Q: How does a small protein grip a surface that mixes long, positively charged side chains with patches of exposed hydrocarbon? That is the problem posed by this site on a bacterial HigA-family addiction module antidote protein.

The target sequence is: MAIKIGMKPPHPGGFIRRSVLPDGLSVTGAARALGIGRPALSNLLNEKASLSPEMALRIEKAFGVKMDTLLRLQARYDARRMREREQDISVDKYVLA

The starting 63-residue minibinder is: DDEEEERRREERAFERALIKALDDMENDELADILLEELFPFEDMDPEEGEKRLKEFIEKRKKQ

Predicted starting complex, target first:
Amino acid sequence: MAIKIGMKPPHPGGFIRRSVLPDGLSVTGAARALGIGRPALSNLLNEKASLSPEMALRIEKAFGVKMDTLLRLQARYDARRMREREQDISVDKYVLA
Amino acid sequence: DDEEEERRREERAFERALIKALDDMENDELADILLEELFPFEDMDPEEGEKRLKEFIEKRKKQ
């Protein structure tokens, strides 16, 4: 058994659920505060959808974490996930004629 | 179990500290450097993450 267990990779949706939304606020209550449908928020918080710029701005306005911070997390998450799949993608460097 | 729940609490504390640090940074390059120094999160427990974050912030304030 490992002596230490590292942290989860931060999908923005899980990050928002754990560390941005106030403790005790339901998904329904958060969706109302954000002015969106509950299914859209639930998909994000369950890490089934990416964070969009509009959603990031809504979260900034409602909960105070800057949109730029949230989008940076999304970009780093996407890049890491793609690096894990790098061998699945085979593309040669483009050479100008 | 109780040990896993405590680690989750510590993880949230690190994540909230990270959010605050990134929000306070107006320089995109510094924010990218901070995140690069903390990657991969899987190699750090939350206590190590908070330590590295505090050290990064302290060095920046002393410039």

A: It pairs acids with the charges and lays nonpolar groups against the patches. Its first helix sets Glu15 against target Arg18 and Ile19 against target Phe15, Ser19 and Val65. Its second helix meets target Arg72 and Arg76, and the following loop reaches target Met7. All structures and outcomes here are computed, with no measurements behind them.

Q: Tell me if E11Q+R12K+M44I compromises binding.

A: It doesn't; predicted binding strengthens, making this variant the incumbent, the design to build on and beat. In the first helix, Gln11 trades target Met7 for Ile5 and Arg18, while Lys12 leaves target Arg18 for a salt bridge with target Asp23. Loop residue Ile44 loses methionine's backbone hydrogen bond to target Met7. The whole binder shifts, and no single mutation can be credited.

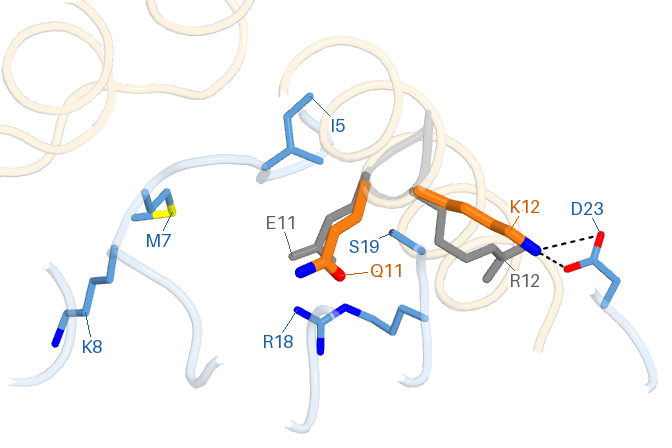
E11Q and R12K near target Ile5, Arg18 and Asp23, with old side chains gray, new ones orange and target residues blue. Each close-up shows one of several predicted models, with close polar atoms joined by dashes; the discussion ignores those that don't recur across predictions.

Q: Assuming R16K+F39Y+D43P were built, would it beat the incumbent?

A: Probably not; they are predicted to be even, so the incumbent stays. Lys16 loses arginine's salt bridge to target Asp23. In the loop, Tyr39 adds contacts with target Leu73 and Arg76, while Pro43 rests against target Arg80 where aspartate pairs with its charge. Gains and losses may cancel.

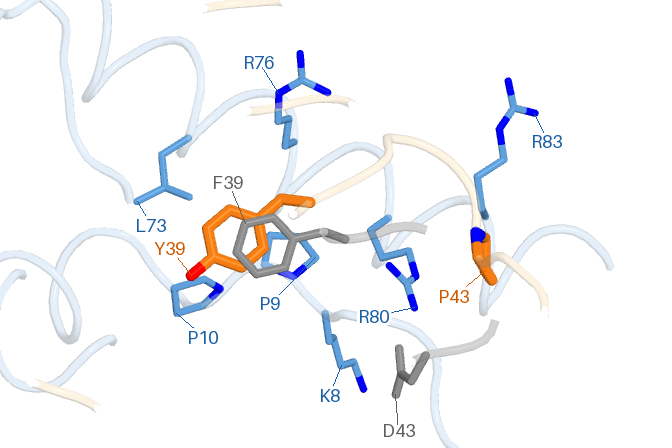
F39Y and D43P with target Pro9, Leu73, Arg76 and Arg80.

Q: If we introduced K12N+D28E+F41W, should we expect improvement?

A: No, expect a decline. Asn12 exchanges the salt bridge with target Asp23 for a hydrogen bond to target Ser19. Glu28, in the second helix, still pairs with target Arg72 but approaches target Asp68, which may repel it. In the loop, Trp41 keeps target Arg83 but loses Arg80.

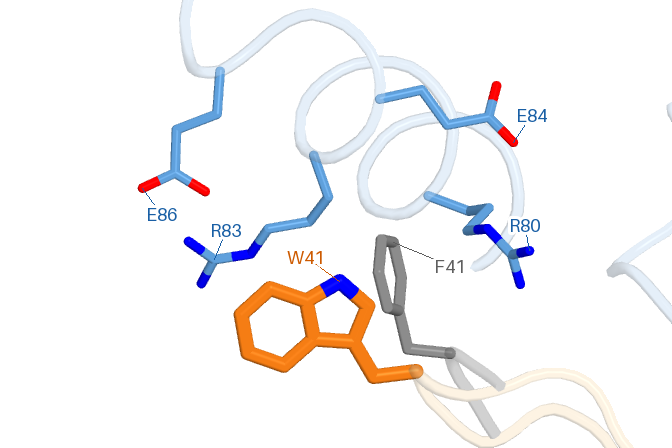
F41W beside target Arg80 and Arg83.

Q: Does E15D+I19P+D28G compromise recognition of the target?

A: Yes, predicted recognition suffers severely, and no reliable bound structure emerges. Proline probably disrupts the first helix where Ile19 meets the target's hydrophobic patch. The shorter Asp15 may struggle to reach target Arg18, and Gly28 has no charge to offer target Arg72.

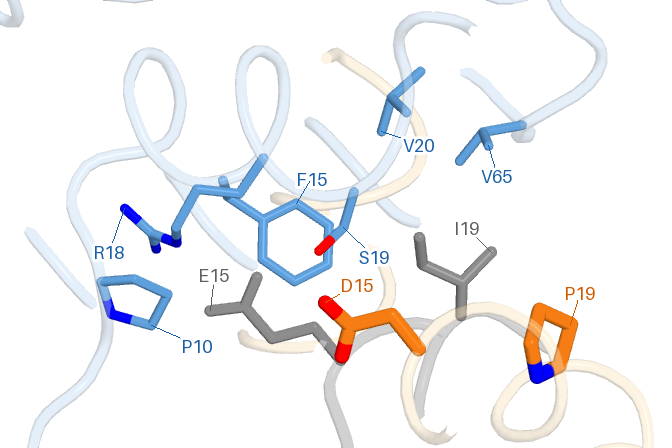
E15D and I19P laid onto the incumbent's pose, near target Phe15, Arg18, Ser19 and Val65.

Q: Is binding enhanced by K12Y+D32Q+I44R?

A: No, it is predicted to diminish. Tyr12 lies against target Ser19, giving up lysine's charge pair. Gln32, like the aspartate it replaces, only grazes target Arg72 and Arg76, and Arg44 finds no lasting partner. The binder shifts, gaining backbone hydrogen bonds to target Gly6 and Met7 while its Phe41 loses packing against target Arg80 and Arg83.

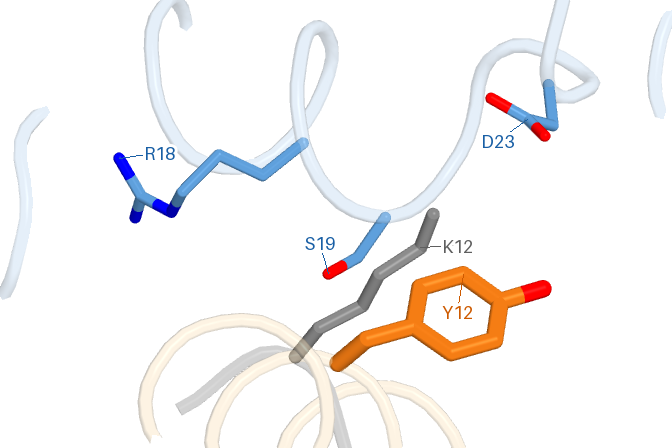
K12Y with target Arg18, Ser19 and Asp23.

Q: Identify the impact of K12R+F14Y+A31P on binding strength.

A: Predicted strength falls sharply, leaving no trustworthy pose. In the incumbent, Phe14 touches target Ile5 and Ala31 sits against target Arg72. Proline at 31 removes a backbone hydrogen bond donor and may distort the second helix, though its effect cannot be separated from the changes at 12 and 14.

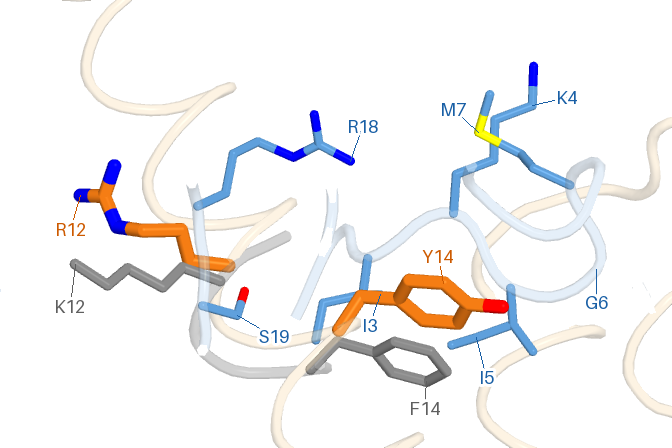
F14Y and K12R near target Ile5, Met7 and Arg18.

Q: Tell me if R7L+D23S+L38S compromises binding.

A: Yes, modelled binding weakens. The binder's Asp23 hydrogen-bonds to target Lys66 and Thr69, whereas serine, perhaps too short, holds neither. Leu7 makes no stable contact. Ser38 gains hydrogen bonds to the backbone of target Lys4 and Met7, but the binder moves, and its Asp28 and Ala31 lose target Arg72.

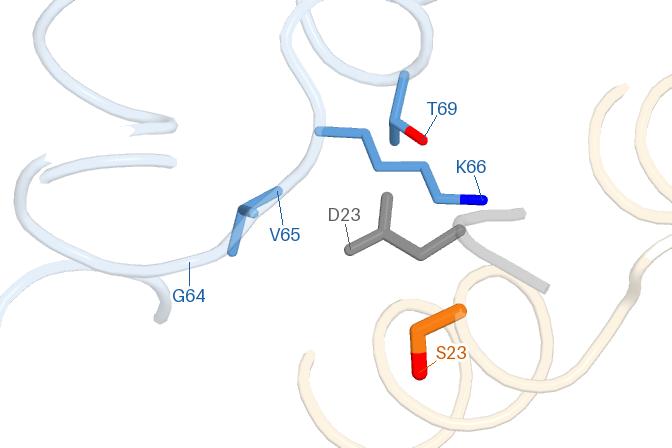
Binder mutation D23S beside target Val65, Lys66 and Thr69.

Q: Would K12H+F14W+E26Y, if built, outdo the incumbent?

A: Probably not; it is predicted to fall short. His12 contacts target Ser19 instead of pairing with target Asp23, plausibly because histidine is mostly neutral. The larger Trp14 meets target Met7 instead of Ile5, and Tyr26, in the loop after the first helix, loses glutamate's faint contact with target Lys66.

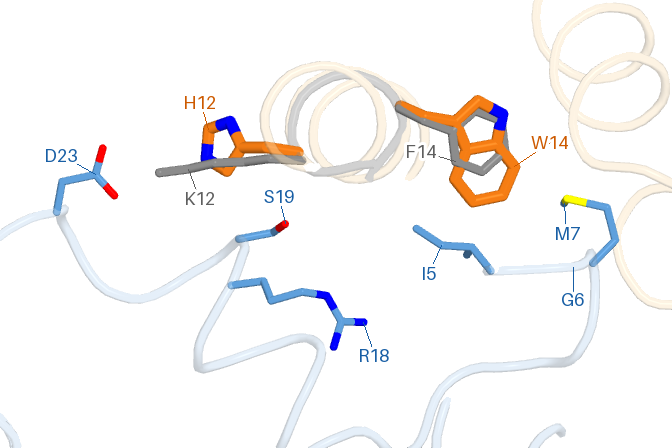
K12H and F14W with target Ile5, Met7, Ser19 and Asp23.

Q: Should we expect D28P+E36D+F41E to improve the binder?

A: Yes, a large improvement is expected, and this becomes the incumbent. Asp36 forms a salt bridge with target Arg76, which the longer glutamate only brushes. Binder Asp32 and Leu35 also engage that arginine. Pro28 gives up the bridge to target Arg72, and Glu41 sheds phenylalanine's packing against target Arg80 and Arg83. The second helix's hold on target Arg76 seems to outweigh those losses.

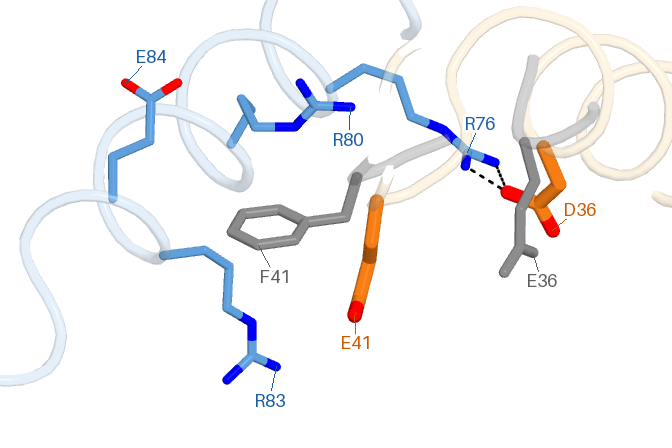
F41E and E36D near target Arg76, Arg80 and Arg83.

Q: Does I19V+E41K+P46S compromise recognition?

A: Yes, heavily, according to the prediction. Val19, one carbon smaller, keeps target Phe15 and Val65 but loses Ser19. Lys41 puts a positive charge near target Arg80 and Arg83, which is probably unfavorable. Ser46, in the third helix, loses proline's light contact with target Ile5 and Met7.

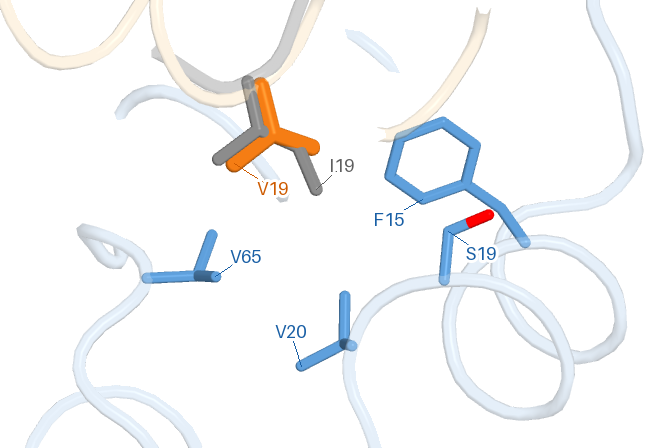
I19V with target Phe15, Ser19, Val20 and Val65.

Q: Is binding enhanced by K12P+F39M+E41K?

A: No, predicted binding is greatly diminished, with no dependable placement on the target. Pro12 removes lysine's charge and may kink the first helix. Met39 replaces the ring lying along target Met7 through Pro10, and Lys41 again adds positive charge to a loop facing target Arg80. Any of these could contribute.

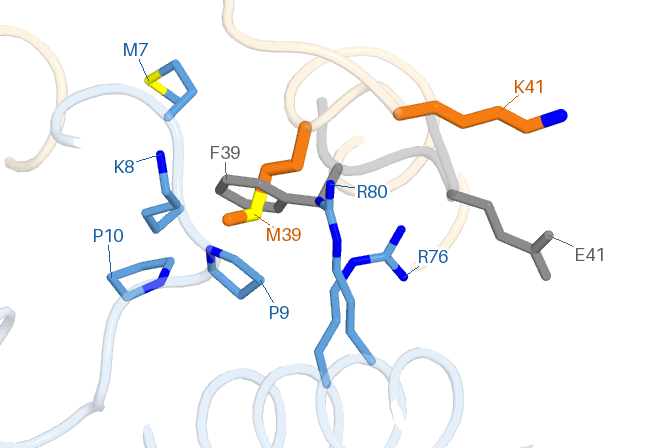
F39M and E41K near target Met7, Pro9, Pro10 and Arg80.

Q: What is the impact of R7F+D43P+D45S on binding strength?

A: Computed strength increases, giving a new incumbent. Phe7, in the first helix, settles against target Ile5 and Met7, where arginine has no regular partner. Pro43 stays against target Gly6 and Met7 but loses Lys8 and the Arg80 salt bridge, while Ser45 remains peripheral. Covering this nonpolar stretch may repay the lost charge pair.

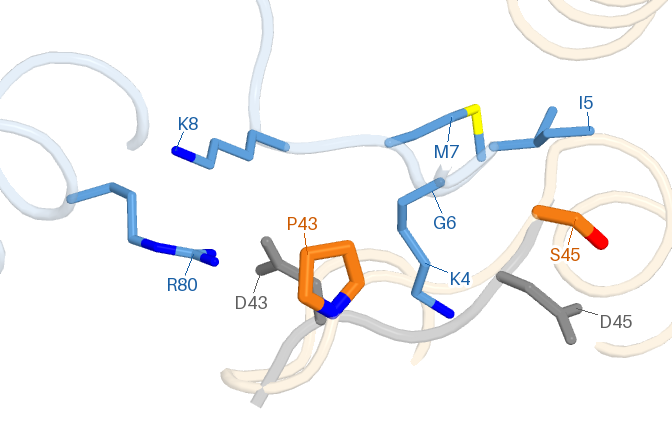
D43P and D45S with target Gly6, Met7, Lys8 and Arg80.

Q: Tell me if F7W+P28V+D36N compromises binding.

A: Yes, predicted binding is badly compromised. Trp7 loses phenylalanine's contacts, and Val28, like proline, hardly reaches target Arg72. Neutral Asn36 reduces the salt bridge with target Arg76 to a hydrogen bond, and binder Asp32 loses its bridge to target Arg72. Poorer charge pairing is a likely contributor.

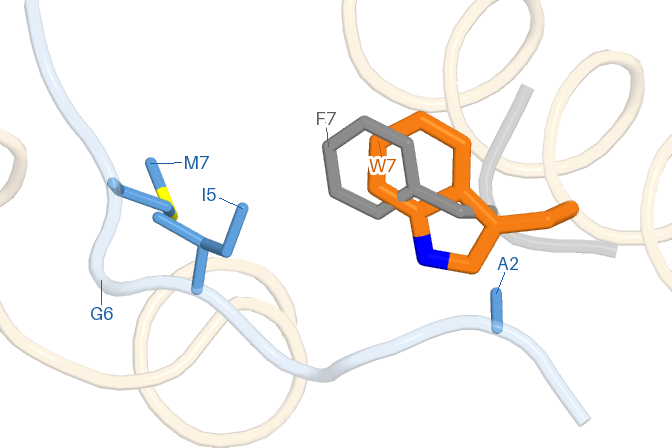
F7W near target Ile5, Gly6 and Met7.

Q: Assuming E15G+R16I+I44F were built, would it beat the incumbent?

A: Probably not; it is predicted to fall far short, without a convincing bound arrangement. Gly15 and Ile16 remove the charges that pair with target Arg18 and Asp23, and glycine may also loosen the helix. The incumbent's Ile44 holds target Met7 through its backbone, so the part played by Phe44 is unclear.

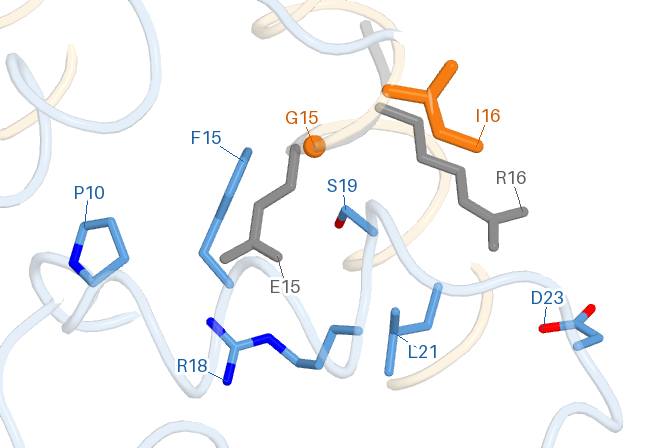
E15G and R16I with target Phe15, Arg18, Ser19 and Asp23.

Q: If we introduced I33E+F39Y+R60E, should the binder improve?

A: Yes, improvement is expected, and this variant takes over as incumbent. Tyr39 covers target Met7 through Pro10 just as phenylalanine does, and positions 33 and 60 have no persistent target contact before or after. Binder Pro43 gains target Lys8, while binder Phe7 loses its packing. These contacts do not explain the gain; extra negative charge may suit the basic site.

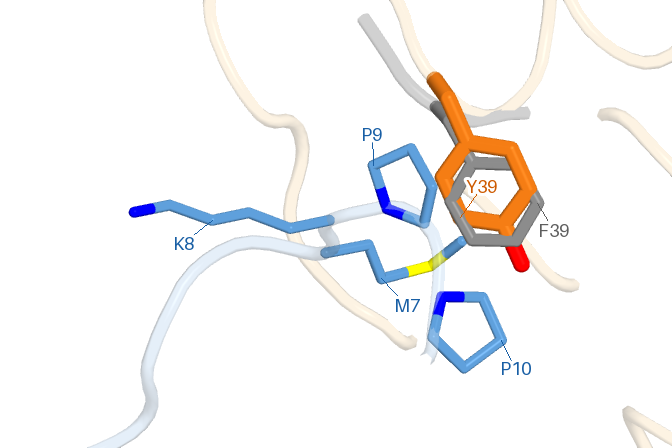
F39Y beside target Met7, Lys8, Pro9 and Pro10.

Q: Does E15V+A31R+L35A compromise recognition?

A: Yes, modelled recognition drops steeply, and the binder's position becomes uncertain. Val15 cannot pair with target Arg18. Arg31 would bring bulk and like charge against target Arg72, while Ala35 removes most of a side chain that lies against target Arg72 and Arg76.

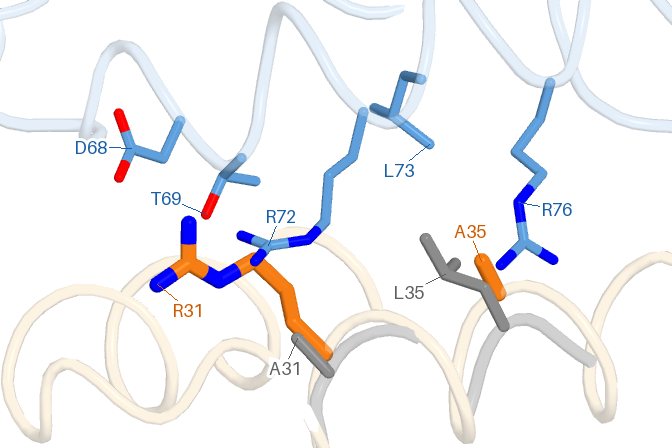
A31R and L35A laid onto the incumbent's pose, near target Arg72, Leu73 and Arg76.

Q: Does R16Y+L22I+A31I enhance binding?

A: No, expected binding diminishes. Tyr16 still touches target Ser19 but loses arginine's hydrogen bond there and its salt bridge to target Asp23. Ile22 and Ile31 retain target Thr69 and Arg72, respectively. The backbone of Ile22 gains a hydrogen bond to target Lys66, but binder Asp23 lets go of that residue, perhaps because the new branched side chains alter the fit.

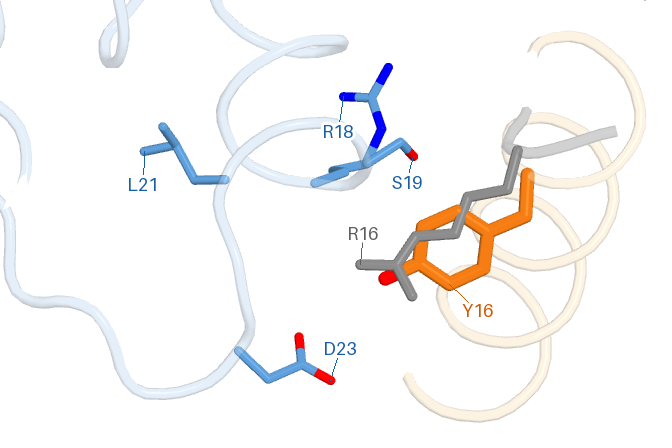
R16Y with target Arg18, Ser19 and Asp23.

Q: Identify the impact of E3D+F14L+I44L on binding strength.

A: Predicted strength decreases greatly. Position 3 stays off the interface and Leu14 still touches target Met7, but Leu44 loses the backbone hydrogen bond to that methionine. The binder shifts, with its Glu37 and Leu38 bonding to the target loop's backbone instead. Phenylalanine's ring or isoleucine's shape may help set the incumbent's alignment.

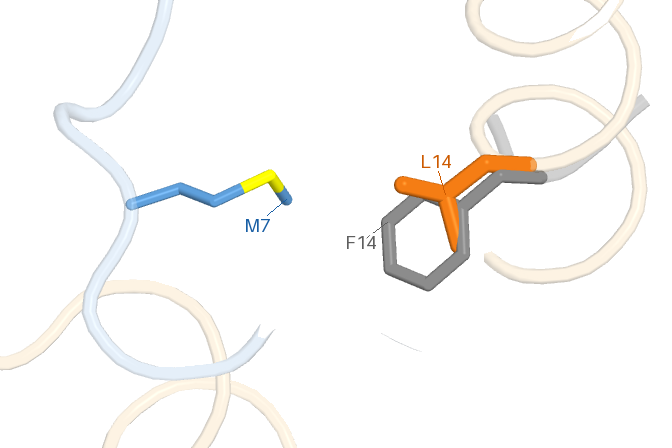
F14L beside target Met7.

Q: Which design is best overall?

A: The incumbent that combines E11Q+R12K+M44I, D28P+E36D+F41E, R7F+D43P+D45S and I33E+F39Y+R60E. It is predicted to bind far better than the start, through a confidently modelled interface.

Its sequence is: DDEEEEFRREQKAFERALIKALDDMENPELADELLDELYPEEPISPEEGEKRLKEFIEKEKKQ

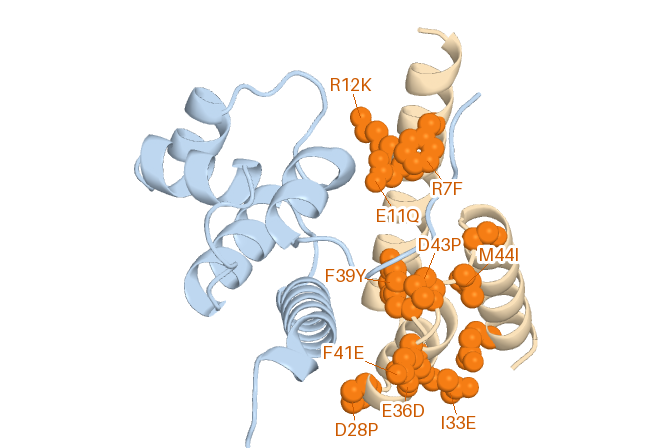
The final complex, target pale blue and binder pale orange, with side chains that differ from the start as orange spheres.

Q: What does this target want from a binder?

A: Because the mutations come in groups, individual preferences are inferred. On the first helix, the predictions favor Glu15 for target Arg18, Lys12 and Arg16 for target Asp23, and Ile19 against target Phe15 and Val65, with the binder's Asp23 hydrogen-bonding to target Lys66 and Thr69. On the second, they favor aspartates at 32 and 36, a small Ala31 and a nonpolar Leu35 around target Arg72 and Arg76. Along target Gly6 through Pro10, they favor aromatic rings at binder positions 14 and 39, packing from Pro43 and a backbone hydrogen bond from Ile44.

They disfavor variants that remove those charge pairs, shrink the nonpolar contacts, or put positive charge at binder positions 31 or 41, near the target's arginines. Proline appears acceptable at 28, near the start of a helix, and at 43, in a loop, but is best avoided within the helices at 12, 19 and 31.